# Designing a minibinder for an Hcy-binding domain

The target is an Hcy-binding domain-containing protein from Pseudomonadota, possibly just one domain of it. Its site consists mostly of loops, with contributions from helices and strands, and mixes nonpolar, polar and charged residues.

Target sequence: MTEIAFLDGGLGQEINKRSSAPGAHPLWSIMVMIEEGPDIIKAVHHDFINAGSKVVAVNAYSATPTRMTANGYGEHFEAVQKTAVRLARDARDEAGADVAIAGCLPPLVASYVASAAHDYEQSLDEYRKIVAMQKDGVDLFLIETISNLSEARAAVTAVTEAGFKAFVGLTIADDLTATLRSGEKLDSVLEALADDGVEAVMLNCSIPEAIDAAIPALASSGLRFGAYANGFTAIDGMTPGSTVDNLEARKDLGPEAYAVHVDRWIGHGASIIGGCCEIGPDHIAFLADHLTGQGHELVKLG

Starting minibinder, 78 residues: SVSIEEWKALFKELGLNMTDEQLEDLVGGDPDKADEIYEKIKQAVEDKDFAQAFSFIGELAQLGPGNNKRLVYFLFSK

All structures and binding outcomes here come from computed models of the complex, not from measurements. Each design is compared with the working design, the best one so far, and every substitution is in the binder.

## 1. S77G

Binder Ser77, in the C-terminal loop, only brushes target Trp28, Tyr61, Ser111 and Cys277. What does removing its side chain do?

Result: Predicted affinity is about the same, and the starting design stays. Gly77 still grazes the first three residues. The serine apparently has little to lose in this setting.

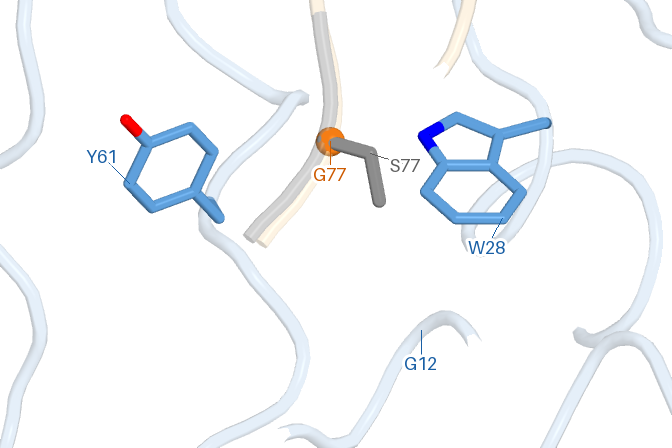
S77G near target Gly12, Trp28 and Tyr61, with the old side chain gray, the new residue orange and target residues blue. Only one of the repeated predictions is pictured each time, with dashes for its possible hydrogen bonds; the text follows the consensus of the predictions, so the two can differ.

## 2. L75I

Binder Leu75, in helix 5, hydrogen-bonds through its backbone to target Ser111. Does moving its side-chain branch matter?

Result: The design is predicted to bind about equally well, so Leu75 stays. Ile75 keeps the backbone-to-backbone bond but loses a second bond to Ser111, while binder Leu71 gains contact with target Met238. These changes may balance.

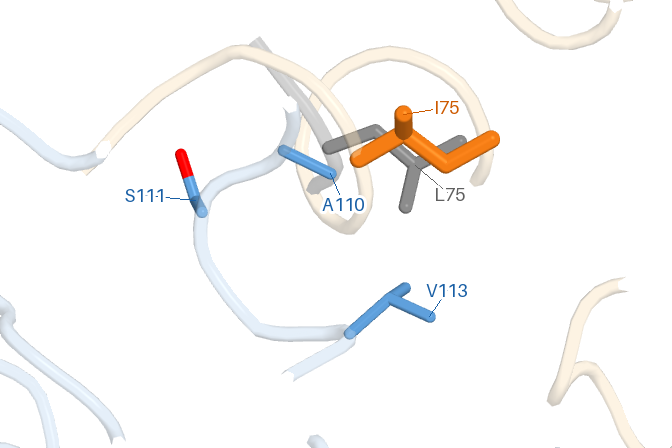
L75I beside target Ala110, Ser111 and Val113.

## 3. D25N+F50Y+N67G+R70K

Binder Phe50 (helix 4) rests on target Ala116, and binder Arg70 (helix 5) on target Leu247. Binder Asp25 (helix 2) and Asn67 (helix 5) make no lasting contact. How do the four substitutions fare together?

Result: Predicted affinity is higher, and this becomes the working design. Tyr50 and Lys70 keep the same partners, Gly67 grazes target Ala24, and Asn25 stays off the interface. These contacts do not explain the gain, and no single substitution can be credited.

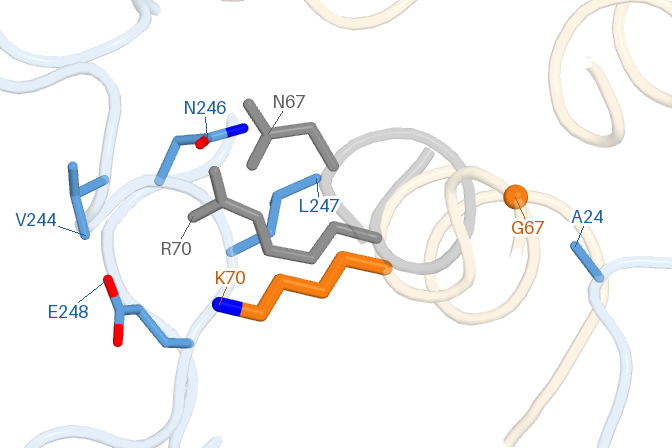
R70K and N67G with target Ala24, Leu247 and Glu248.

## 4. N17Y+N68L+K70Y+F74G

In binder helix 5, Lys70 contacts target Leu247, Phe74 lies against target Tyr112 and Leu247, and Asn68 skims target Ala24. Binder loop residue Asn17 skims target Met238. What follows from replacing all four?

Result: The design is predicted to bind far worse and is dropped. It has no reliably modelled placement, so its contacts cannot be read. Losing the Phe74 ring to a flexible glycine is a plausible cause, though it is not tested alone.

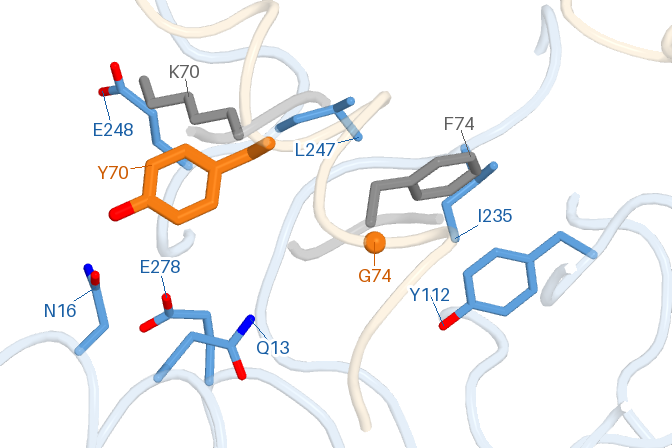
K70Y and F74G with target Tyr112, Leu247 and Glu248.

## 5. F54M

Binder Phe54, in helix 4, covers target Ala110, Val113 and Ala116. How does a flexible nonpolar chain compare with the ring?

Result: Predicted affinity hardly moves, and Phe54 is retained. Met54 reaches the same residues plus target Val109, and the backbone of binder Leu14 gains a hydrogen bond to target Ser115. This nonpolar patch seems to accept either shape.

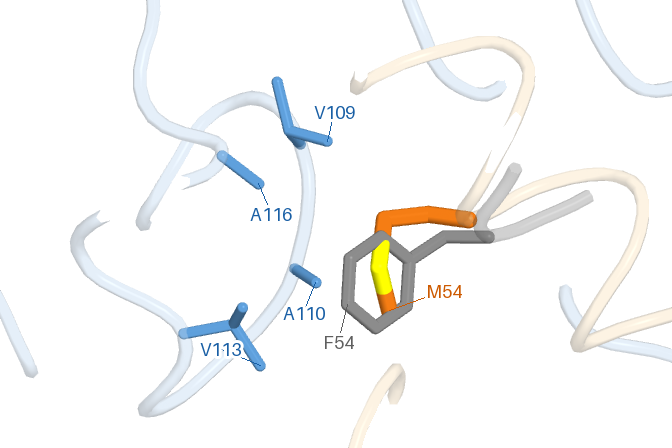
F54M against target Val109, Ala110, Val113 and Ala116.

## 6. Y50E+F54Y+K69L+V72L

Binder Tyr50 and Phe54 share that patch. In helix 5, binder Lys69 lies along target Pro22, Gly23 and Ala24, hydrogen-bonding to the Pro22 backbone, and binder Val72 meets target Ala24. What happens when both areas change?

Result: The combination is predicted to destabilize the complex and is discarded. The binder shifts, Glu50 and Leu69 make only glancing contacts, and hydrogen bonds from binder Leu75 to target Ser111 and from binder Lys78 to target Gly12 are lost. Tyr54 and Leu72 remain engaged. A charge beside the nonpolar patch, or the missing lysine, may be responsible.

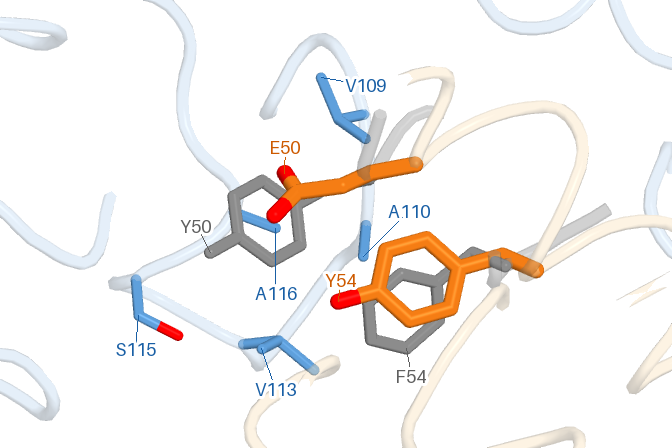
F54Y and Y50E near target Val109, Ala110, Val113 and Ala116.

## 7. A51G

Binder Ala51, in helix 4, lightly touches target Thr66, Ala70 and Val109. What is the effect of deleting its methyl group?

Result: This design is predicted to bind better and becomes the working design. Gly51 has the same faint contacts, while binder Ser55 now sits against target Ala70. Less bulk may let the helix settle closer, outweighing glycine's usual cost in a helix.

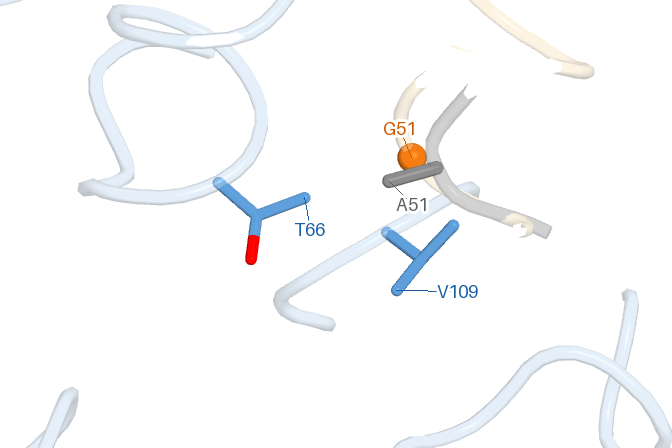
A51G next to target Thr66 and Val109.

## 8. K78H

The binder's last residue, Lys78, forms a salt bridge with target Glu144, contacts target Tyr61 and Cys276, and shares a backbone hydrogen bond with target Gly12. How does histidine do here?

Result: Predicted affinity is lower, so Lys78 stays. His78 keeps the other partners but loses Glu144, probably because it is shorter and mostly uncharged.

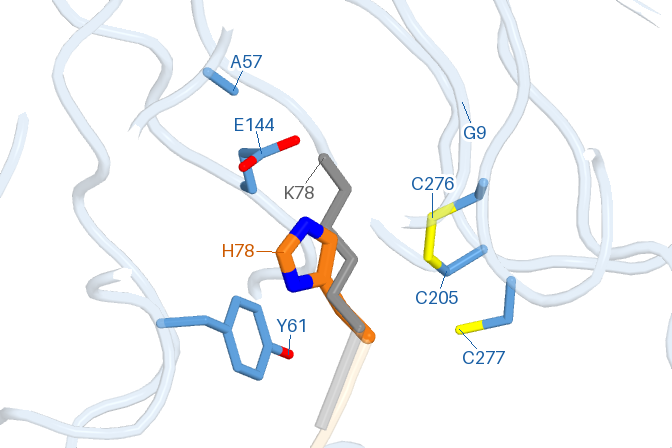
K78H among target Tyr61, Glu144 and Cys276.

## 9. M18V+S55A+Y73F+S77G

Binder loop residue Met18 rests on target Met238. Binder Ser55 hydrogen-bonds to target Asn71 and the Ala70 backbone, binder Tyr73 (helix 5) to target Asn16 and the Gly23 backbone, and binder Ser77 now to target Trp28. What does this set do?

Result: It is predicted to bind worse and is not kept. Val18 still meets Met238, Ala55 meets Ala70 and Phe73 meets Trp28, but all those hydrogen bonds disappear. Removing three hydroxyls is the likely cost, with their individual shares unresolved.

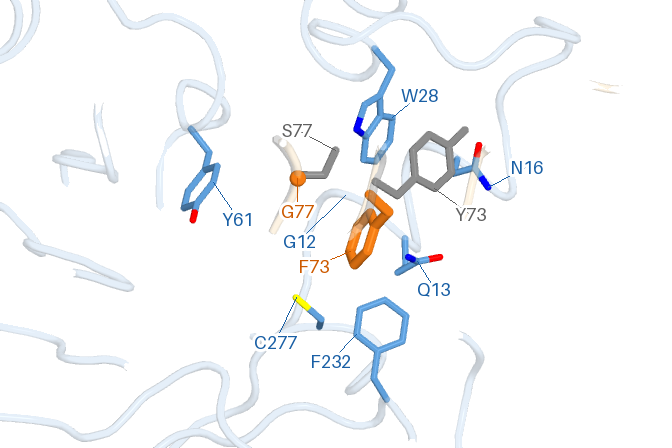
Y73F and S77G with target Asn16, Trp28 and Tyr61.

## 10. E39Q

Binder Glu39, in helix 3, has no persistent target partner. Does neutralizing it matter?

Result: Predicted affinity is essentially unchanged, and Glu39 remains. Binder Gln52 gains a hydrogen bond to the target Ala70 backbone, but Gln39 stays out of contact, which probably explains the indifference.

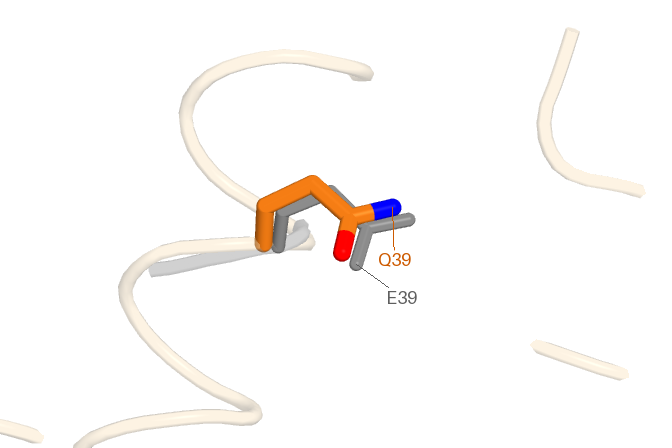
E39Q, with no target residue near enough to draw.

## 11. Q22K+L63I+Y73N+S77G

Binder Gln22 (helix 2) grazes target Gly237 and Met238, while binder Leu63 (helix 4) has no regular contact. Binder Tyr73 and Ser77 make the hydrogen bonds described in design 9. How does this combination compare?

Result: Predicted affinity is far lower, and the working design stands. Asn73 touches target Trp28 without the tyrosine's bonds, and Gly77 loses its bond too. Lys22 brushes target Asp245 and Asn246, and Ile63 stays clear. The lost bonds probably contribute but may not explain so large a drop.

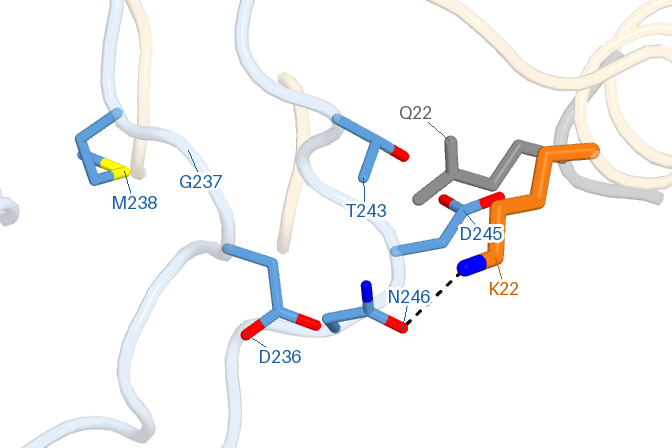
Q22K near target Gly237, Met238, Asp245 and Asn246.

## 12. S77G

In the current working design, binder Ser77 hydrogen-bonds to target Trp28. What does glycine alone do in this background?

Result: The substitution is predicted to destabilize the complex, so Ser77 stays. The Trp28 bond vanishes, as do binder Lys70's salt bridge to target Glu248 and binder Gln62's contact with target His25. The contrast with design 1 suggests that serine matters once its hydroxyl has a partner.

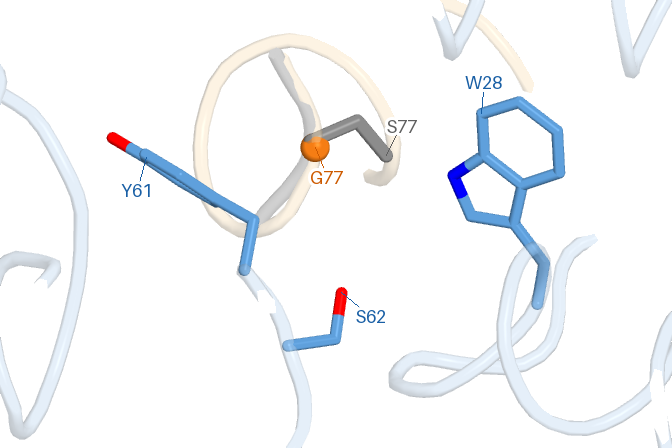
S77G beside target Trp28, Tyr61 and Ser62.

## 13. L14V+A61S+L71E+F76Y

Binder Phe76, in helix 5, lies against target Pro26 and Arg67, and its backbone hydrogen-bonds to Arg67. Binder Leu14 (helix 1) skims target Val113 and Ser115, while binder Ala61 (helix 4) and Leu71 (helix 5) skim target Ala24 and Met238, respectively. What comes of changing these four?

Result: The design is predicted to bind far worse and is set aside. Tyr76 keeps Pro26 but loses Arg67, its backbone bonding to target Ser62 instead. Ser61 gains a bond to the Ala24 backbone, Glu71 loses contact, and binder Tyr73 leaves target Asn16. The added ring hydroxyl or the new charge may disturb helix 5.

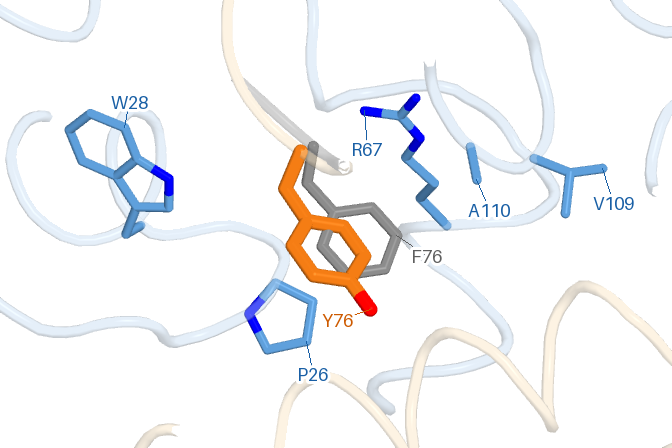
F76Y with target Pro26, Trp28 and Arg67.

## 14. Y73D

Binder Tyr73 leans on target Asn16 and Trp28 and hydrogen-bonds to Asn16 and the target Gly23 backbone. What happens with a short, acidic side chain?

Result: Predicted affinity is about level, and Tyr73 is kept. Asp73 hydrogen-bonds to Trp28, while binder Lys69 rearranges to touch Trp28 and bond to the Gly23 backbone. These replacements may compensate for the tyrosine's contacts.

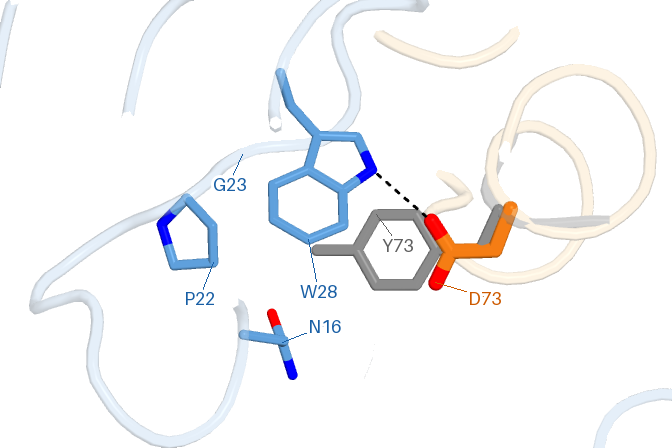
Y73D among target Asn16, Pro22, Gly23 and Trp28.

## 15. M18Q+Q22V+Y73M+L75Q

Binder Met18 contacts target Met238, which binder Gln22 grazes. Binder Tyr73 engages target Asn16, Gly23 and Trp28, and the binder Leu75 backbone bonds to target Ser111. How does this exchange of polar and nonpolar residues fare?

Result: It is predicted to destabilize the complex greatly and is dropped. Gln18 loses Met238, Val22 brushes target Asp245, and Met73 keeps only Trp28. Gln75 still bonds to Ser111, but no longer backbone to backbone. Binder Phe54 and Phe76 also lose some packing, so several losses probably add up.

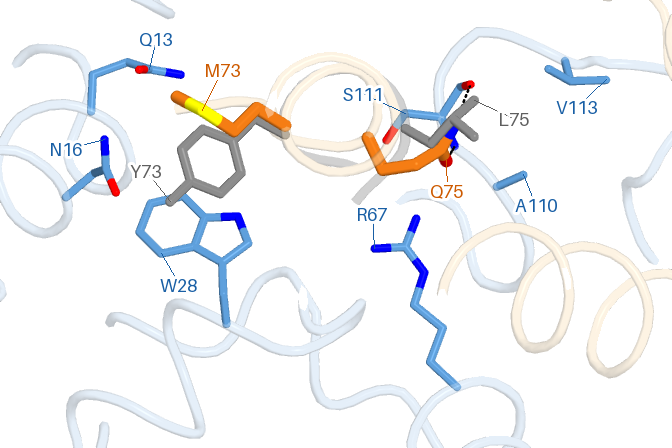
L75Q and Y73M with target Asn16, Trp28, Ala110 and Ser111.

## 16. S55T

Binder Ser55, in helix 4, hydrogen-bonds to target Asn71 and the Ala70 backbone. Threonine keeps the hydroxyl and adds a methyl group. What is the effect?

Result: Predicted affinity is lower, and Ser55 remains. Thr55 touches both residues but bonds to neither. The methyl may force the hydroxyl out of position.

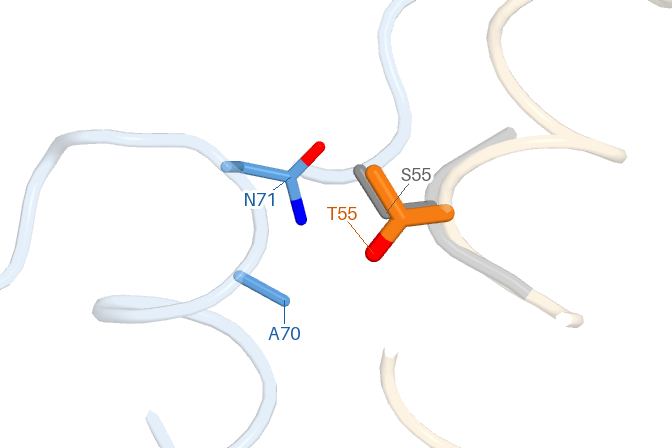
S55T against target Ala70 and Asn71.

## 17. V27T

Binder Val27, in helix 2, makes no sustained target contact. What does a polar residue of similar shape change?

Result: The design is predicted to bind about as well, and Val27 stays. Thr27 is also off the interface, and a new contact between binder Phe74 and target Val244 brings no evident benefit.

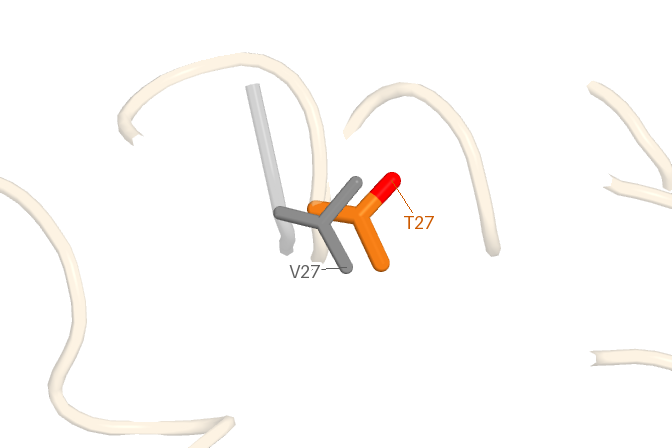
V27T, with no target residue within drawing range.

## What the predictions favor

The best design is design 7, which carries D25N+F50Y+A51G+N67G+R70K and is predicted to bind far better than the start, with a confidently modelled interface.

Final sequence: SVSIEEWKALFKELGLNMTDEQLENLVGGDPDKADEIYEKIKQAVEDKDYGQAFSFIGELAQLGPGGNKKLVYFLFSK

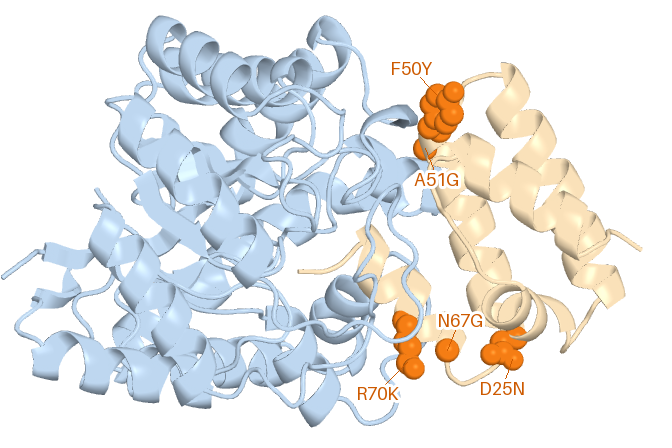
The final complex, with the target pale blue, the binder pale orange and side chains that differ from the start as orange spheres.

The binder's helices 4 and 5 and its tail carry most of the interface. In helix 4, the predictions favor glycine over alanine at 51, serine at 55 for hydrogen bonds to target Ala70 and Asn71, and a nonpolar residue at 54, either phenylalanine or methionine. In the tail, they favor a serine at 77 that reaches target Trp28 and a long, positive side chain at 78 for target Glu144.

In helix 5, they favor keeping the Phe74 and Phe76 rings and the backbone pairing of position 75 with target Ser111, although the evidence comes from combined substitutions. Position 75 tolerates isoleucine, and position 73 accepts tyrosine or aspartate, both of which find hydrogen-bond partners.

The predictions disfavor threonine at 55, histidine at 78, and removing the Ser77 hydroxyl once it is bonded. The single substitutions away from the interface, at 27 and 39, offer no predicted gain.